Side-chain replacements in a minibinder against an Fe-S metabolism associated domain

The chemical problem at this site is to cover a helical surface where aliphatic and aromatic side chains lie among charged and polar ones. The target is an Fe-S metabolism associated domain-containing protein from a marine metagenome, and the binder is a 65-residue protein with three helices.

Target sequence: MDMARESTGLKENEQTEQNKIYGCTSQAWVVAKLAKDGTYQFRTDSDALIVKGLLNVLERIFNGHSSTEIRSVNGKTVLDSIGLDGSISNQRTNGFASAIQKIQQIAV

Starting binder: DDDDDDDRLIRAFARRVNPEIARFMRAILRRVRRFRRRGSSARTIEELLKAFAELFKAVEEEAAQ

In silico complex, binder last:
């Protein structure tokens, strides 16, 4: 039984350098599909359970939106607004900012 | 619904984290569904990301002890 084909994970051929989210201590990836109506559907994965769960929420926030809608969001400013305004940076905060930026880069 | 497997994995994830964090995750997902029924916009994404940032902060605080 091929467990890698469940809807919540990425296939091995999708876990590529091109799809990788850099800036995370865990390995993480994102891929996208552009639907006929011009909206994106993202799928994410990570080798760390907490990161995978958080990425799964993040993908659902962006799913069903157009490139214009996705690219108009400033994800780093949103994350900074919760008290991480650059006074103290940590690796996981940078990783999720990188994830948002990667999603926006994919949504051309 | 193609999201049933995603819901199953989110529930499995919720069993492994603090129940308060799991409730945060579920609340965000309910808002995603509500906003999809009302139509989407960039402002909707920003509002959901603010809630996500609070979830992320809660996870970081639990990990930092």
């Amino acid at each position: 039984m091929d467990m890698a084909r469940e809807s919540t994970g990425l296939k091995e051929n999708e876990q590529t350098e091109q799809n990788k989210i850099y800036g995370c201590t865990s390995q993480a990836w994102v891929v996208a599909k552009l639907a006929k109506d011009g909206t994106y559907q993202f799928r994410t994965d990570s080798d760390a359970l907490i990161v995978k769960g958080l990425l799964n929420v993040l993908e659902r926030i962006f799913n069903g939106h157009s490139s214009t809608e996705i690219r108009s969001v400033n994800g780093k400013t949103v994350l900074d607004s919760i008290g991480l305004d650059g006074s103290i940076s940590n690796q996981r905060t940078n990783g999720f900012a990188s994830a948002i930026q990667k999603i926006q880069q994919i949504a051309v | 619904d193609d999201d049933d497997d995603d819901d199953r994995l989110i529930r499995a994830f919720a069993r492994r984290v603090n129940p308060e964090i799991a409730r945060f995750m579920r609340a965000i997902l309910r808002r995603v569904r509500r906003f999809r029924r009302r139509g989407s916009s960039a402002r909707t994404i920003e509002e959901l990301l603010k809630a996500f940032a609070e979830l992320f902060k809660a996870v970081e605080e639990e990990a930092a002890q």

All structures and outcomes here are computed, and none has been tested by experiment. Each candidate is made from and compared with the parent sequence, the best design at that point.

1. D2N+R36S+A53Y is predicted to be tolerated, without gain, so the parent sequence stays. In binder helix 3, Tyr53 keeps alanine's contact with target Ile82 and reaches Phe96, while binder Lys50 loses target Val78. Neither Asn2 nor Ser36 of the binder engages the target steadily. The added and lost packing may offset each other.

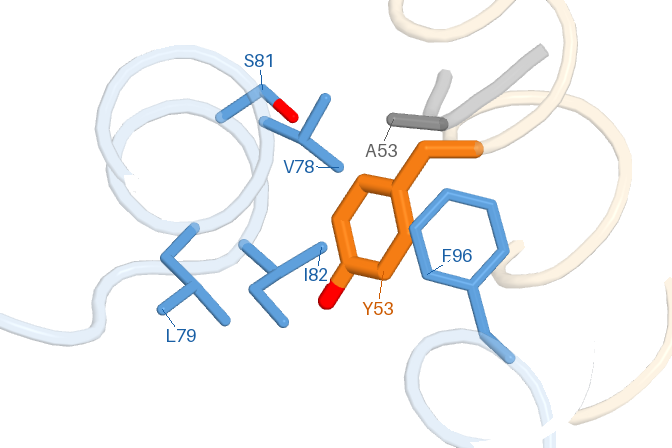
A53Y, with the old side chain in gray, the new one in orange, and target residues including Val78, Ile82 and Phe96 in blue. Dashes in these pictures mark polar contacts in a single prediction; the text follows the consensus of the predictions, so the two can differ.

2. I28W+V32L+A53W scores far below the parent sequence and is dropped. Both tryptophans gain contacts, position 28 with target Val57 and position 53 with target Leu84, Ile88 and Phe96. In helix 2, however, binder Leu32 only grazes target Arg60, where valine covered Arg60 and Ile61, and binder Leu29 loses that arginine. The combined bulk may keep this helix from seating.

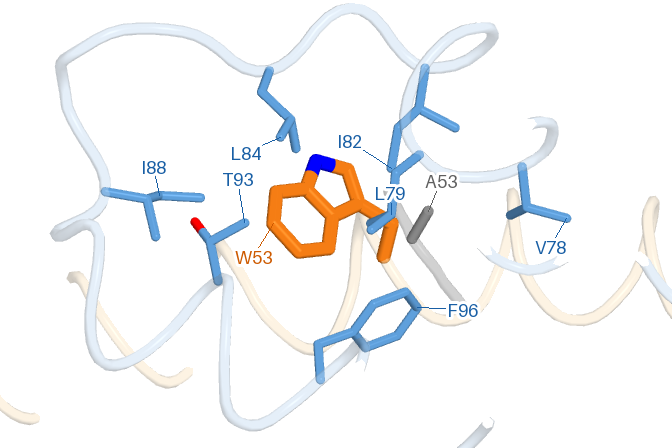
A53W among target Ile82, Leu84, Ile88 and Phe96.

3. F13W+V32Y+K57Y is predicted to be severely damaging. The candidate cannot be placed reliably on the target, so its contacts are unknown. In the parent sequence, binder Phe13 lies against target Ile50 and Gly53, and binder Val32 against target Arg60 and Ile61. Larger rings may not fit in one or both places.

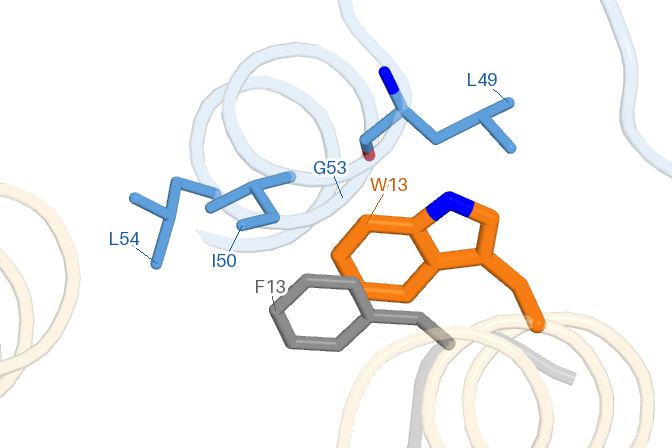
F13W with target Leu49, Ile50, Gly53 and Leu54.

4. D7E+R16L+V17I+A53M scores about level with the parent sequence and is not kept. Binder Met53 extends beyond target Ile82 to Leu79 and Leu84, binder Ile17 settles against target Ile50, and binder Leu16 retains target Leu49. Position 7 stays out of contact, and binder Lys50 again loses target Val78. More hydrophobic contact brings no net benefit here.

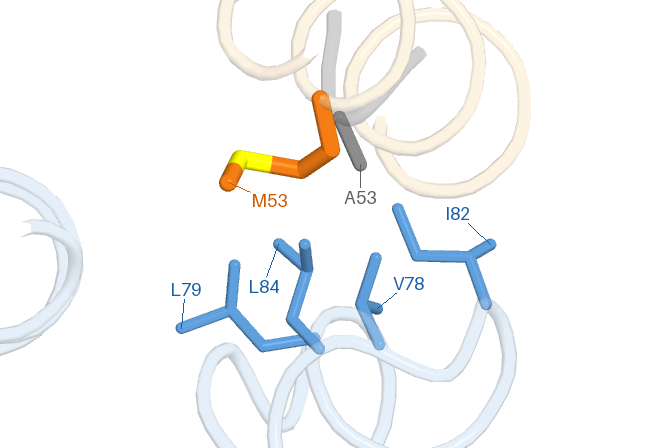
A53M beside target Val78, Leu79, Ile82 and Leu84.

5. F13R+V32Y+S40N is strongly disfavored by the calculation. No dependable complex emerges. Arginine would put a charge where the binder's phenyl ring covers target Ile50 and Gly53, a plausible penalty. Yet V32Y is shared with candidate 3, and S40N alters the loop beside target His65, so the cause remains open.

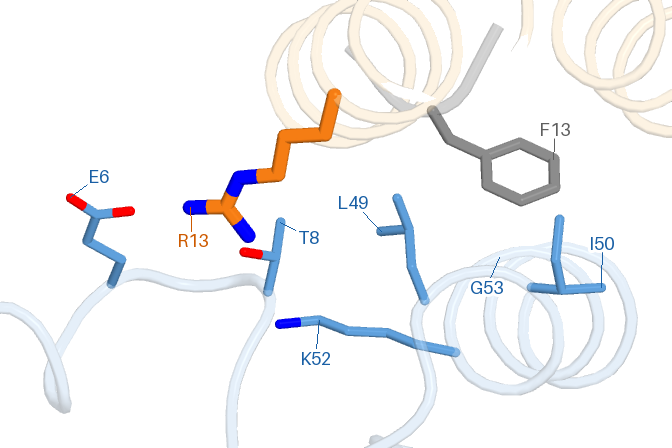
F13R, laid onto the earlier design's pose, near target Ile50, Lys52 and Gly53.

6. D3Y+I28M+E60L is expected to reduce affinity. Binder Leu60 still touches target Arg92 but cannot form glutamate's salt bridge. Binder Met28 adds target Val57 to its Ile61 contact, and position 3 remains unengaged. Losing the charge pair without compensation could matter in this parent sequence, but so could replacing the branched side chain in helix 2.

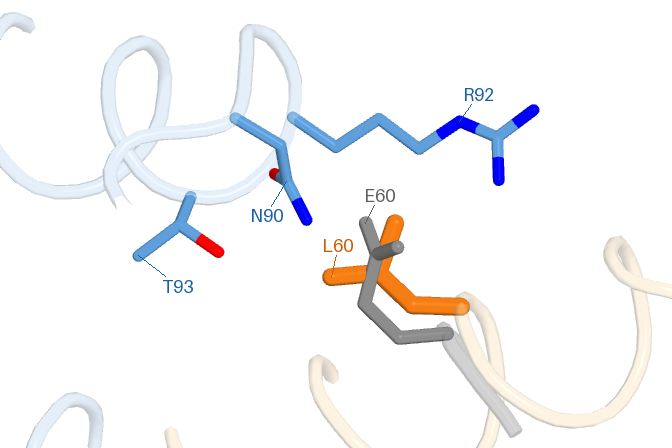
E60L with target Asn90, Arg92 and Thr93.

7. I45L+L49A+F56W is predicted to be advantageous and becomes the parent sequence. Along helix 3, binder Leu45 trades target Ile70 for Ile61, and binder Ala49 gives up most of leucine's packing. Binder Trp56 keeps target Phe96 while exchanging Arg92 and Thr93 for Leu54, Leu55 and Gly95, a largely nonpolar setting suited to an indole.

Helix 1 also engages: binder Asp6 hydrogen-bonds to target Asn56, and binder Leu9 meets target Lys52 and Gly53. The binder may be settling differently as a whole. The salt bridge to target Arg92 disappears, so it appears dispensable in this arrangement.

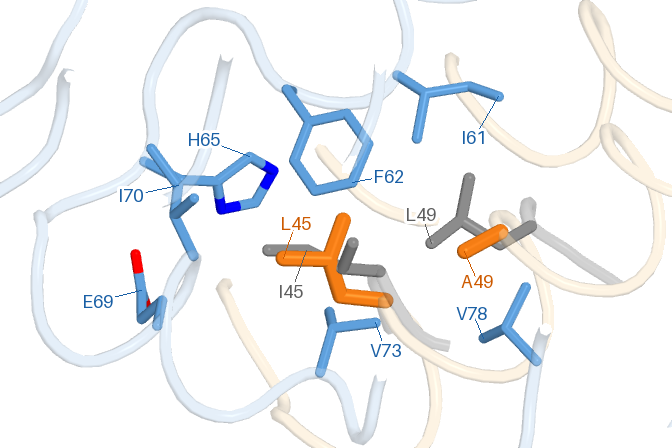
I45L+L49A against target Ile61, Phe62, His65, Val73 and Val78.

8. A42E+K50R+F52L scores above the parent sequence and is carried forward. Binder Glu42 rests against target Glu69 and Ser72, where alanine only brushed the serine. Binder Arg50 leaves target Val78 and hydrogen-bonds to Ser81. Binder Leu52 loses target Leu54 but retains Val57, Leu58, Ile61 and Phe96. Either an easier fit in this hydrophobic patch or the new polar contacts could account for the gain.

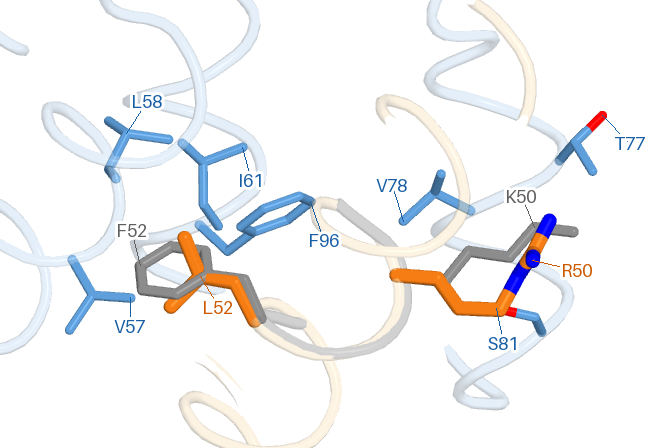
F52L+K50R with target Val57, Leu58, Ile61, Ser81 and Phe96.

9. D5E+F13Y+L45F is expected to reduce affinity sharply. The binding arrangement becomes too uncertain to read. Tyrosine adds a hydroxyl where binder Phe13 meets target Ile50, Gly53 and Leu54, and phenylalanine enlarges binder Leu45 beside target Ile61, Phe62 and Val73. A buried hydroxyl and crowding are both possible explanations.

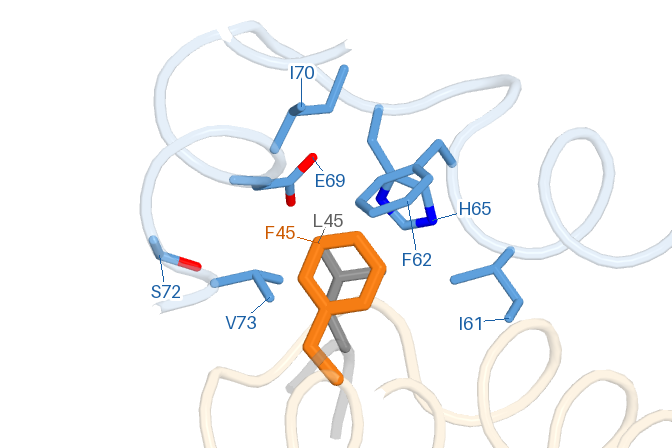
L45F among target Ile61, Phe62, His65, Glu69 and Val73.

10. A12L+F13I+L45Q+A49S scores far below the parent sequence. The calculation again finds no trustworthy placement. Helix 1 loses its aromatic ring and gains bulk beside target Leu49, while helix 3 presents polar groups where it faced target Phe62 and Val73. Both hydrophobic regions may suffer at once.

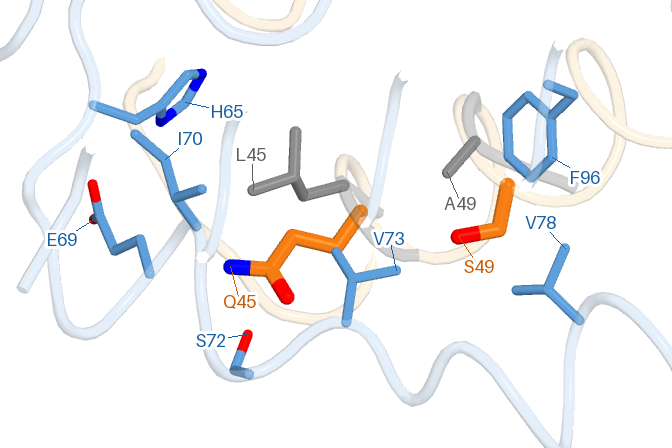
L45Q+A49S, laid onto the earlier design's pose, near target His65, Val73 and Val78.

11. F35A+R43E+E46R+E60M is favored by the calculation and becomes the parent sequence. Binder Arg46 hydrogen-bonds to the backbone of target Ser72, where glutamate made only glancing contacts nearby. At binder position 60, a hydrogen bond to the backbone of target Gly95 gives way to methionine packing against Arg92. Binder Ala35 gives up target His65, and position 43 stays unengaged. Arginine suits a backbone carbonyl, and methionine can lie along an arginine's aliphatic stem, but neither effect is isolated.

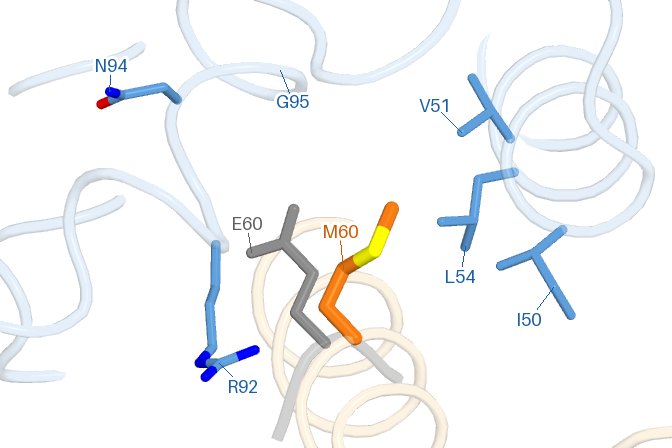
E60M with target Leu54, Arg92, Asn94 and Gly95.

12. D5E+A12F+R36K is predicted to be tolerated but no better, and is not adopted. Binder Lys36 extends arginine's backbone hydrogen bonding from target Arg60 to Ile61 and Asn63. Binder Phe12 covers target Leu49 and Ile50, and binder Glu5 and Asp6 pair with target Arg60. Meanwhile, binder Asp6 loses its hydrogen bond to target Asn56, and binder Leu9 leaves target Lys52 and Asn56, perhaps cancelling the gains.

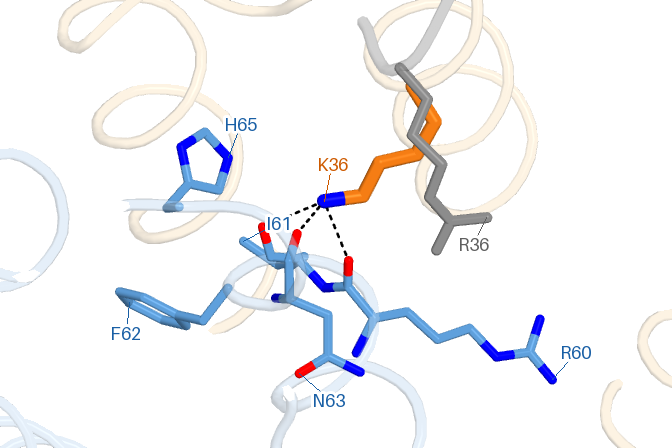
R36K beside target Arg60, Ile61 and Asn63.

13. E42K+R46H+L55Y is predicted to be highly damaging. Binder His46 touches target Val78 instead of bonding to the Ser72 backbone, and binder Lys42 loses target Glu69 despite their opposite charges. Binder Tyr55 keeps leucine's contact with target Leu54, but binder Phe13 loses that same residue. The missing hydrogen bond or a displaced helix 1 may be responsible.

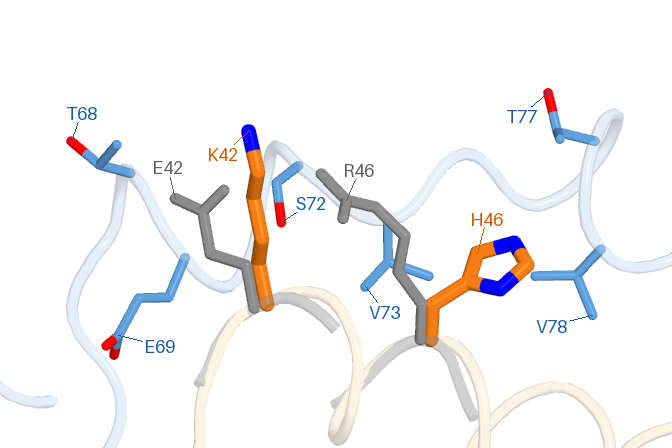
R46H+E42K with target Glu69, Ser72, Val73 and Val78.

14. D5S+A53Q+K57P is heavily disfavored by the calculation. The model yields no credible binding geometry. In the parent sequence, binder Asp5, Ala53 and Lys57 touch target Thr8, Phe96 and Leu84, respectively. Proline probably disrupts helix 3 next to binder Trp56, and glutamine may be too polar for its surroundings.

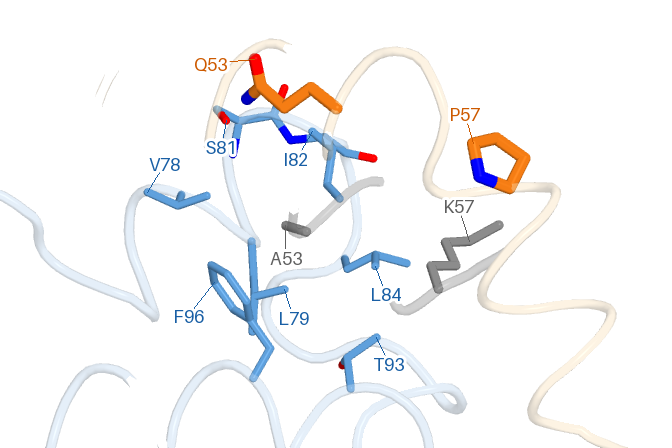
A53Q+K57P, laid onto the earlier design's pose, near target Ile82, Leu84 and Phe96.

15. L29I+L52W+A64W is expected to reduce affinity greatly. Its position on the target is unresolved. Binder Leu52 sits among target Val57, Leu58, Ile61 and Phe96, a space tryptophan may overfill. The changed branching at position 29, against target Val57 and Arg60, or the new indole near target Arg92 could also contribute.

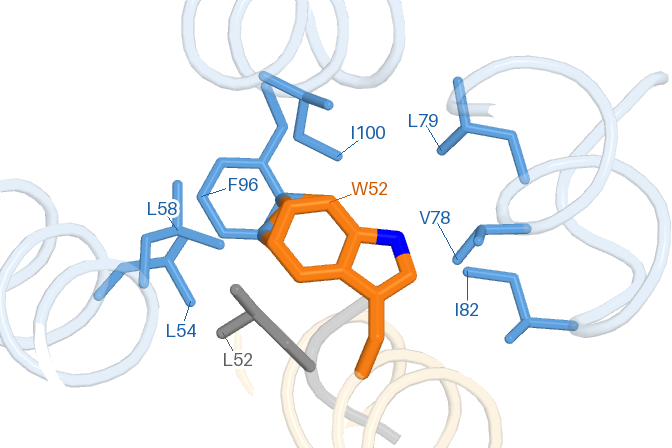
L52W among target Leu54, Leu58, Phe96 and Ile100.

16. L48A+E54R+V59S scores below the parent sequence. The replaced positions keep their respective target partners, Ile61, Ile82 and Leu54, so these contacts explain little. Alanine and serine presumably bury less nonpolar surface than leucine and valine. In helix 1, binder Asp6 switches from bonding target Asn56 to pairing with Arg60, and binder Leu9 loses target Lys52.

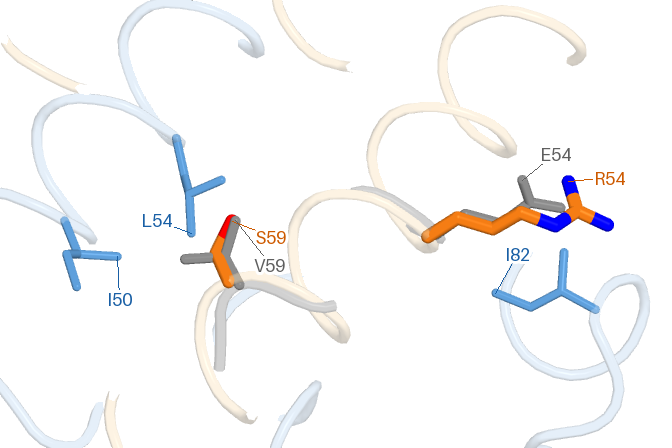
V59S+E54R with target Ile50, Leu54 and Ile82.

17. A12S+R46N+L52F is predicted to be very damaging. The shorter binder Asn46 touches target Val73 and forfeits the Ser72 backbone bond. Binder Phe52 regains target Leu54, while binder Arg50 loses target Ile82 and binder Lys57 shifts from target Leu84 to Ile82. Position 12 loses only a faint contact. The result fits a preference for arginine at 46, leucine at 52, or both.

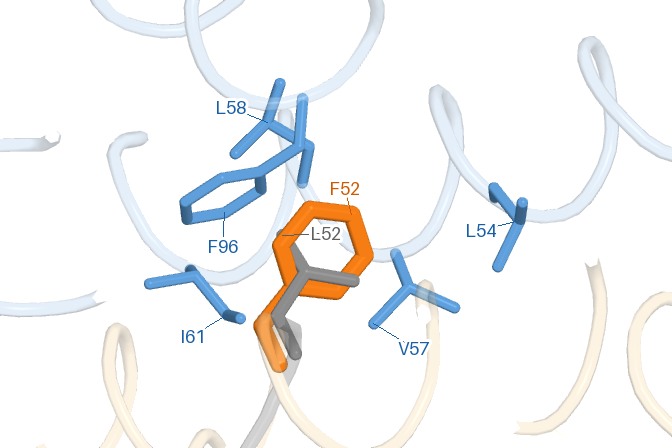
L52F against target Leu54, Val57, Leu58, Ile61 and Phe96.

18. D7R+L29W+S40T scores far below the parent sequence, which is retained. Charge reversal at binder position 7 removes a salt bridge to target Arg60. Binder Trp29 keeps that arginine but loses target Val57, and binder Thr40 touches target His65 without serine's hydrogen bond. Each replacement removes an interaction, and the losses may add up.

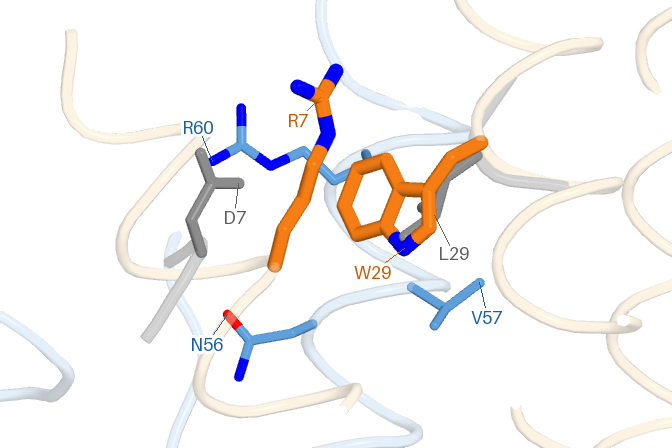
L29W+D7R with target Asn56, Val57 and Arg60.

The best design is candidate 11, which scores far above the starting binder and has a confidently predicted interface. It accumulates I45L+L49A+F56W, A42E+K50R+F52L and F35A+R43E+E46R+E60M.

Final binder: DDDDDDDRLIRAFARRVNPEIARFMRAILRRVRRARRRGSSEETLRELARALAELWKAVMEEAAQ

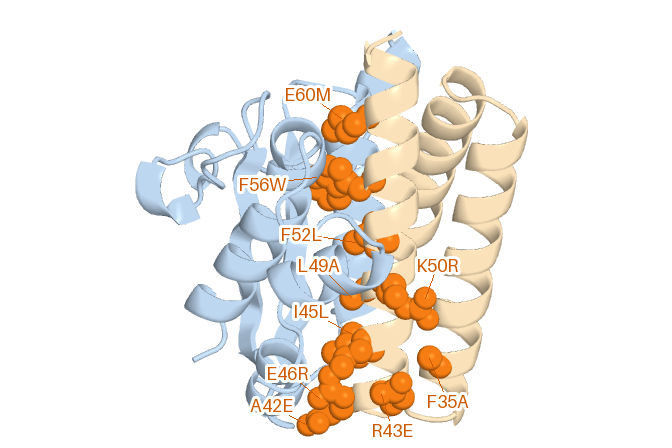
The final complex, with the target in pale blue, the binder in pale orange and side chains that differ from the start as orange spheres.

For this target, the predictions favor a closely fitted hydrophobic face on binder helix 3. It has leucines at 45, 48 and 52 around target Ile61, a small alanine at 49, and tryptophan at 56 against target Leu54 and Phe96, with nonpolar neighbors at 55, 59 and 60. They also favor keeping binder Phe13 over target Gly53, and the modest aliphatic binder Leu29 and Val32 along target Val57, Arg60 and Ile61. Every candidate altering one of those three scores far lower, although replacements always come in groups and individual preferences remain inferences.

Around this core, the favored design has arginine at 46 reaching the backbone of target Ser72, serine at 40 bonding to target His65, and aspartates at 6 and 7 facing target Asn56 and Arg60. The predictions argue against larger aromatic side chains at 13, 29, 32, 45 and 52, polar replacements on the hydrophobic face, and proline within helix 3. Extra contacts, as at position 53, bring no predicted advantage in candidates that only trade them for existing ones.